# Tuning a minibinder against archease

The starting design is an 86-residue minibinder that lays a β-sheet against a helix and nearby strands of its target, archease from TACK group archaea.

Target: MPGERGFEFLEHTADQYVRAYGPDLKAAFEEAAKGLFATMTDLSAVRPEEEVEVEVEGGDLKALLYNWLEALLVRFEIDGLLLSDFEVLEISGHGKGPYRLRARARGERFDPERHPQYVGVKAITYHLMEVEEREGRVELKFLLDI

Starting design: EIKEIKIKFDGVDLIIEGEDPEVDEELLEKVEETIEKAKSIEKVVGEYIVLTEYFEDDDGNEIFIKVILDKDTKEIKYLYARIYER

All structures and outcomes here come from computation, not from binding measurements.

Binder Y48 and I68 cover target V74 and I78, a nonpolar patch on the helix. Binder V45 and V50 rest on target E70, while binder K66 forms salt bridges with target E70 and E77. Further along, binder F64 and Y84 meet target K122.

Each step mutates the reference, the best design so far. Residues belong to the binder unless marked as the target's.

## Step 1

Problem: What do the sheet mutations Y54→R, F64→V and I68→W do together?

Solution: They are predicted to be damaging. R54 trades a hydrogen bond to target D145 for packing on target Y126, V64 gives up target K122, and W68 loses target V74. The binder shifts, and no single mutation can be blamed.

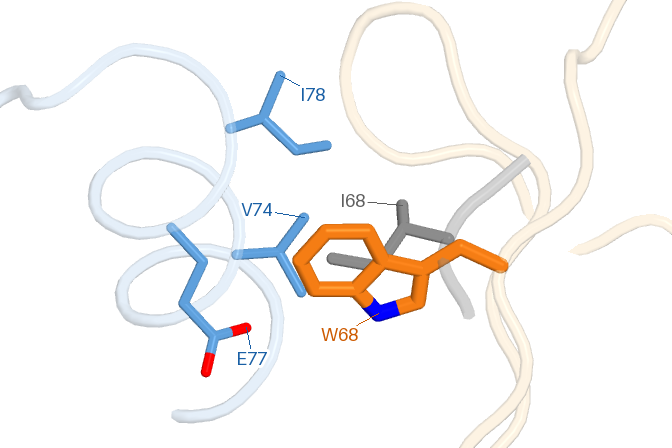
I68→W beside target V74, E77 and I78, with the old side chain gray, the new one orange and target residues blue. These views use one predicted model apiece and draw its polar contacts as dashes; only those that persist from model to model count as bonds in the text.

## Step 2

Problem: How does the sheet respond to V50→N, K66→R and Y78→V?

Solution: The prediction is severely damaging. The original residues engaged target E70, E77 and K122, whereas the variant cannot be placed reliably. Keeping a positive charge at 66 is not enough in this combination.

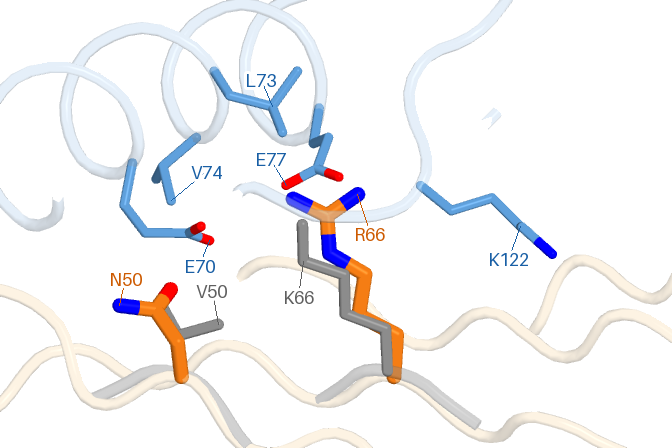
K66→R and V50→N, overlaid on the earlier pose near target E70, E77 and K122.

## Step 3

Problem: What follows from I35→V in the helix, G46→Y in a loop and Y80→R in strand 5?

Solution: The set is predicted to be advantageous and becomes the reference. Where glycine made no lasting contact, Y46 packs against target V56 and A71 and hydrogen-bonds to target E70. Positions 35 and 80 stay disengaged, so tyrosine is the likeliest contributor, though not isolated here.

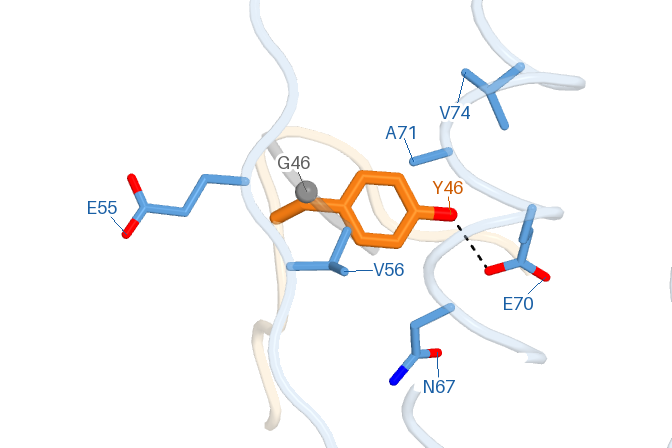
G46→Y among target V56, E70 and A71.

## Step 4

Problem: What does Y46→Q do in that loop?

Solution: Glutamine is predicted to be damaging. It leaves tyrosine's partners for target V54 and the backbone of target E53. It still hydrogen-bonds, but probably cannot fill the space between the target's strand and helix as a ring does.

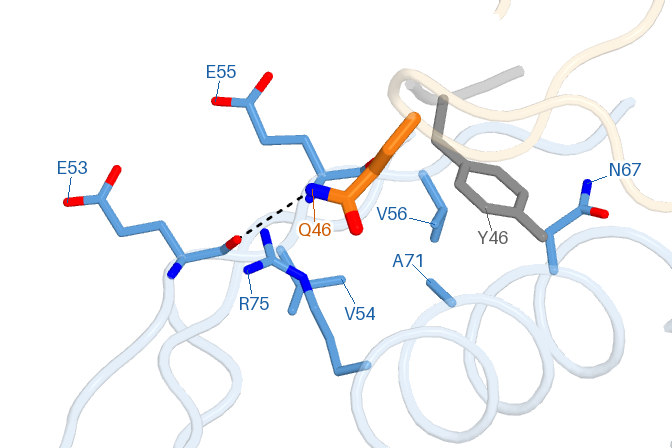
Y46→Q near target E53, V54, V56 and A71.

## Step 5

Problem: How does the neighboring V45→I fare?

Solution: It is predicted to be highly damaging. Valine only grazed target E55, V56, E57 and N67, yet isoleucine leaves no dependable pose. The extra carbon may crowd a loop already holding Y46.

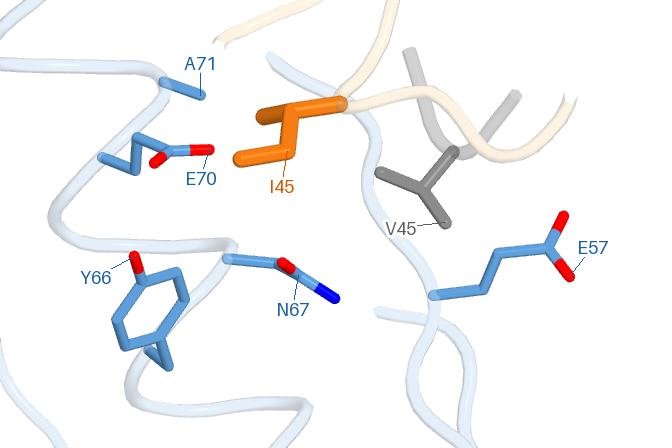
V45→I, overlaid on the earlier pose near target E57, N67 and E70.

## Step 6

Problem: What is the effect of I68→R in strand 4?

Solution: Arginine is predicted to be severely damaging. Isoleucine sat against target V74, E77 and I78; now the binder's placement is uncertain. A long, charged side chain probably suits this largely nonpolar patch poorly, despite the nearby glutamate.

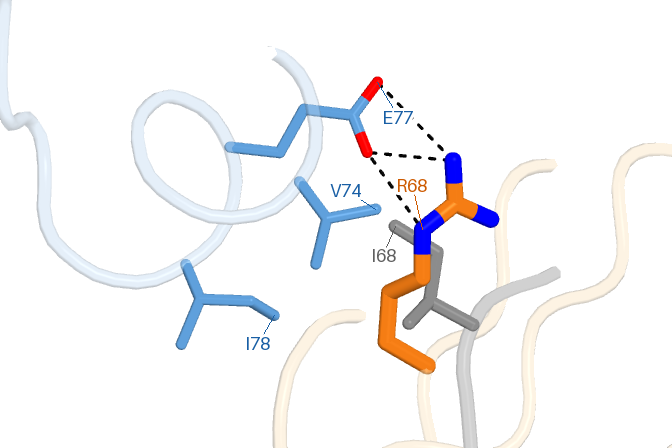
I68→R beside target V74, E77 and I78.

## Step 7

Problem: What happens with E17→L in strand 2?

Solution: The predicted effect is strongly damaging. Glutamate merely brushed target K122, but no convincing pose emerges with leucine. Lost attraction to that lysine is one possible reason.

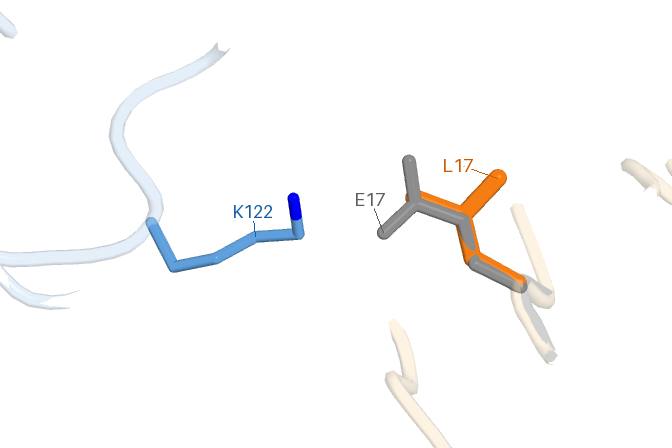
E17→L, overlaid on the earlier pose near target K122.

## Step 8

Problem: And the polar alternative, E17→N?

Solution: This too is predicted to be strongly damaging. N17 makes no stable contact, Y46 loses target V56 and its hydrogen bond to target E70, and K66 releases the backbone of target K122. Both neutral replacements suffer, suggesting that the negative charge matters.

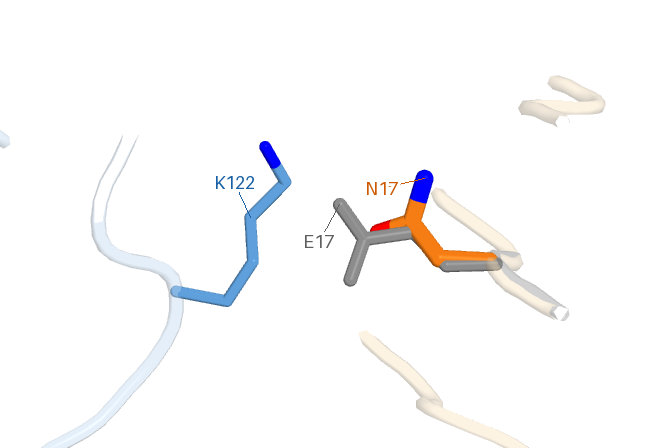
E17→N near target K122, with the old binder overlaid on the new pose.

## Step 9

Problem: How do the loop mutations E22→D, V45→I and Y46→G combine?

Solution: They are predicted to be tolerated, changing little, and the reference stays. Position 22 remains out of contact. G46 only skims target E55, while I45 settles on target N67, E70 and A71, perhaps compensating for the missing ring.

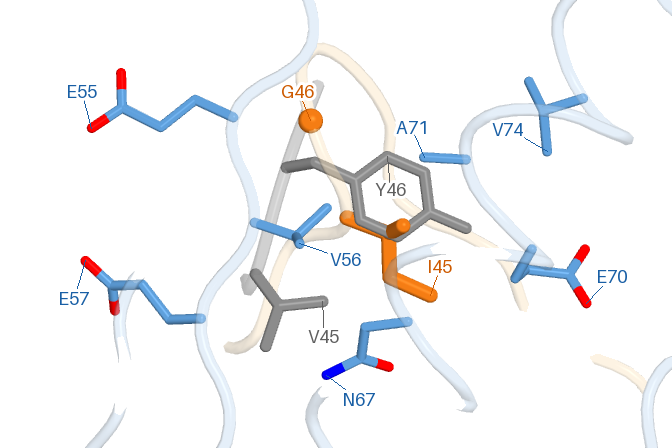
V45→I and Y46→G near target E55, N67, E70 and A71.

## Step 10

Problem: What does V50→K do in strand 3?

Solution: Lysine is predicted to be damaging. It keeps valine's packing against target E70, reaches target V74 and forms salt bridges with target E70 and E77. However, Y46 loses its hydrogen bond to target E70. Competition for that carboxylate, or the cost of burying charge, may outweigh the gains.

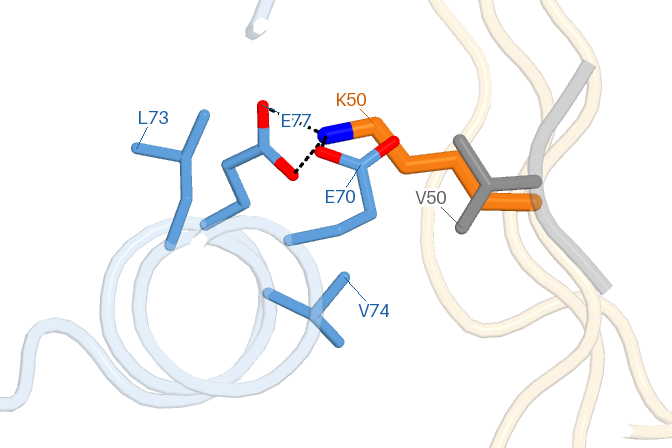
V50→K beside target E70, V74 and E77.

## Step 11

Problem: How does the loop mutation D24→S fare?

Solution: Predicted to be advantageous, it joins the reference. Neither residue holds a target contact. Elsewhere, Y54 gains a hydrogen bond to target K122, and R82 no longer sits close to that like charge. The effect appears indirect, and the contacts do not show how it arises.

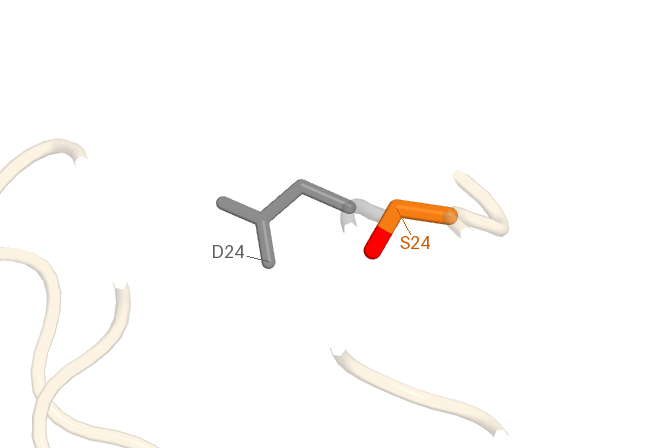
D24→S, with no target residue close enough to draw.

## Step 12

Problem: What follows from V50→H, F64→W and Y78→N in the sheet?

Solution: Together they are predicted to be severely damaging. The old residues lay against target E70, K122 and E77, respectively, and the variant has no trustworthy pose. Added bulk or lost packing could be responsible.

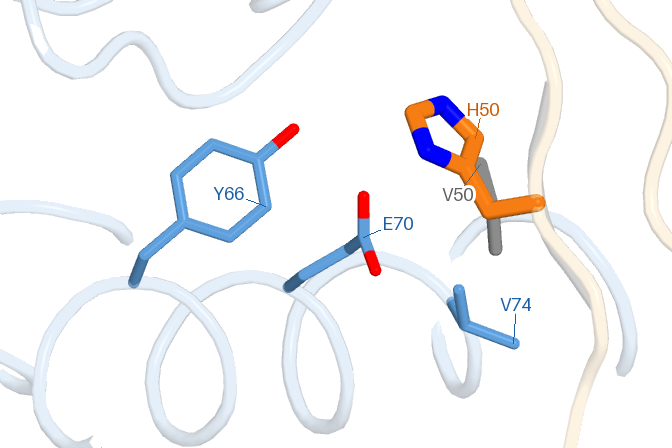
V50→H, overlaid on the earlier pose near target Y66, E70 and V74.

## Step 13

Problem: What if V45→I and Y46→Q accompany K77→A in strand 5?

Solution: A strongly damaging result is predicted. The binder shifts: I45 moves from target E57 and N67 to target E70 and A71, formerly tyrosine's partners, and Q46 turns to target V54 and E55. A77 retains little of lysine's contact with target I78.

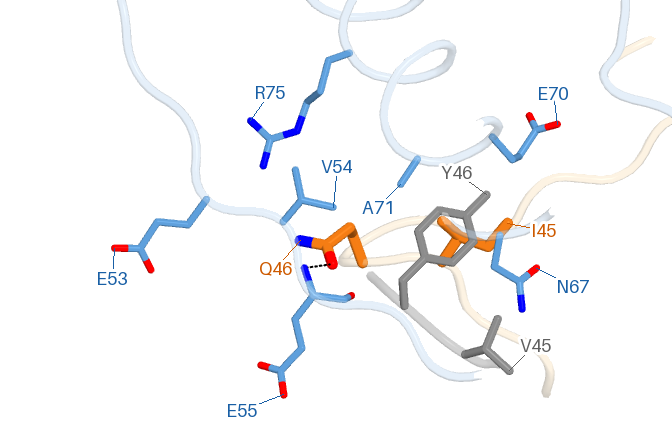
Y46→Q and V45→I near target V54, E55, E70 and A71.

## Step 14

Problem: What is the effect of E25→D in the helix?

Solution: It is predicted to be tolerated, with no real change, and is not kept. The charge is conserved at a position without steady target contact. E47 loses a salt bridge to target R75, suggesting that this pair is dispensable.

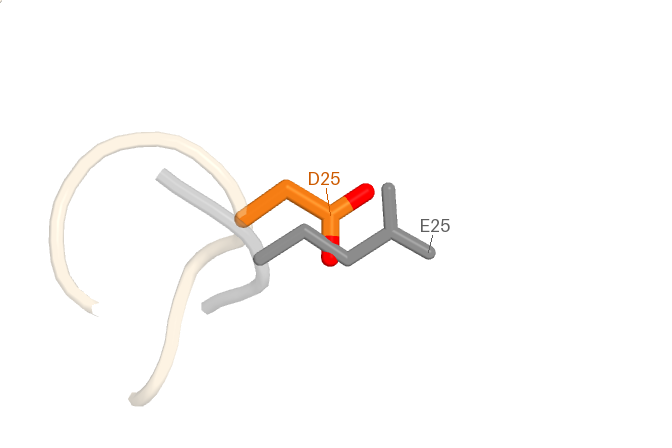
E25→D, with no target residue close enough to draw.

## Step 15

Problem: How does V45→I fare with S24 present?

Solution: Again it is predicted to be highly damaging. I45 leaves target E57 and N67 for target E70 and A71, the pose moves, and Y46 loses its hold on target E70. The two loop residues seem to compete for one surface.

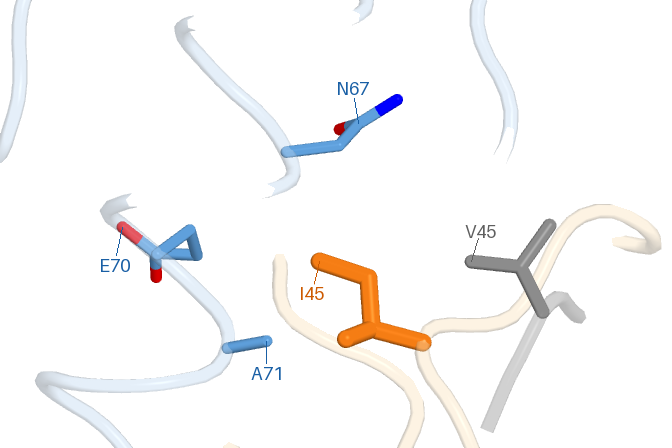
V45→I near target N67, E70 and A71, with the old binder overlaid on the new pose.

## Step 16

Problem: What happens when V35→I, Y46→G and R80→Y restore the starting residues?

Solution: The reversal is predicted to be strongly damaging. G46 loses all of tyrosine's contacts, Y80 only grazes target K122, I35 stays disengaged, and the binder shifts. Unlike in step 9, there is no I45, which may explain why losing the ring seems costlier here.

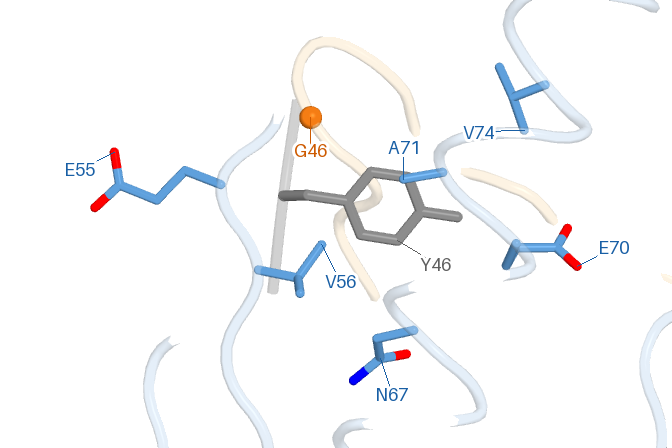
Y46→G near target V56, E70 and A71.

## Step 17

Problem: What does I68→V do in strand 4?

Solution: Valine is predicted to be severely damaging. It keeps target V74 and I78 but no longer reaches target E77, and Y46 slips off target V56 and E70. Being nonpolar is apparently insufficient without isoleucine's reach.

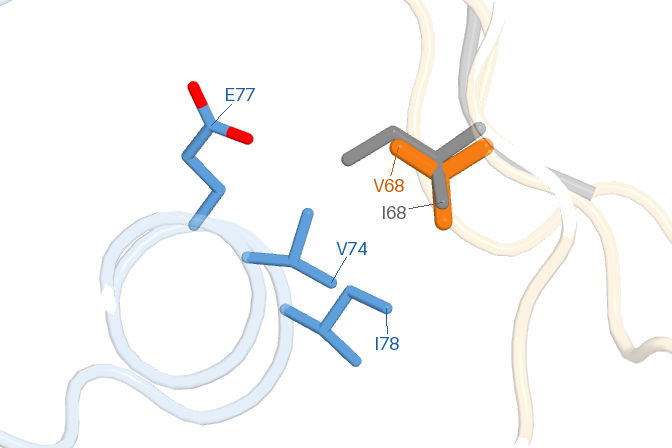
I68→V beside target V74, E77 and I78.

## The final design

The best design is the reference from step 11, carrying D24→S, I35→V, G46→Y and Y80→R. It is predicted to be far better than the start, with a confidently modelled interface.

Final sequence: EIKEIKIKFDGVDLIIEGEDPEVSEELLEKVEETVEKAKSIEKVVYEYIVLTEYFEDDDGNEIFIKVILDKDTKEIKYLRARIYER

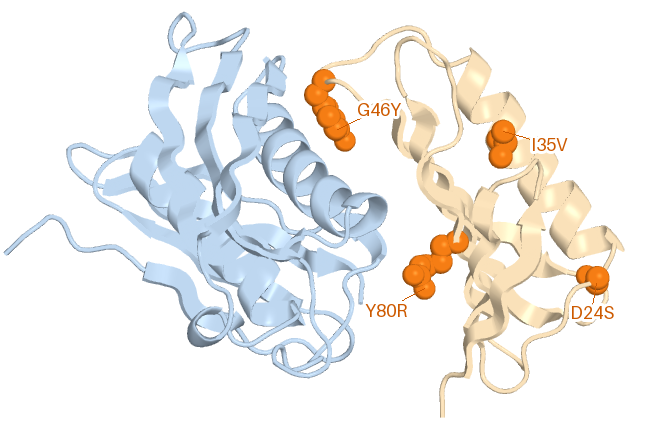
The final complex, with the target pale blue, the binder pale orange and side chains that differ from the start as orange spheres.

## What this target wants

On the target helix, the predictions favor closely fitted packing: Y48 and I68 over target V74 and I78, V50 against target E70, and K66 and Y78 at target E77. In the loop, they favor compact V45 beside an aromatic, hydrogen-bonding Y46.

Around target K122, the favored design keeps acidic E17 and aromatic Y54, F64 and Y84, although those rings were never tested individually. Away from the interface, serine is preferred to aspartate at 24.

The predictions argue against shortening or charging I68, neutralizing E17, placing lysine at 50, or enlarging V45 while Y46 is present. Extra salt bridges do not by themselves improve predicted binding.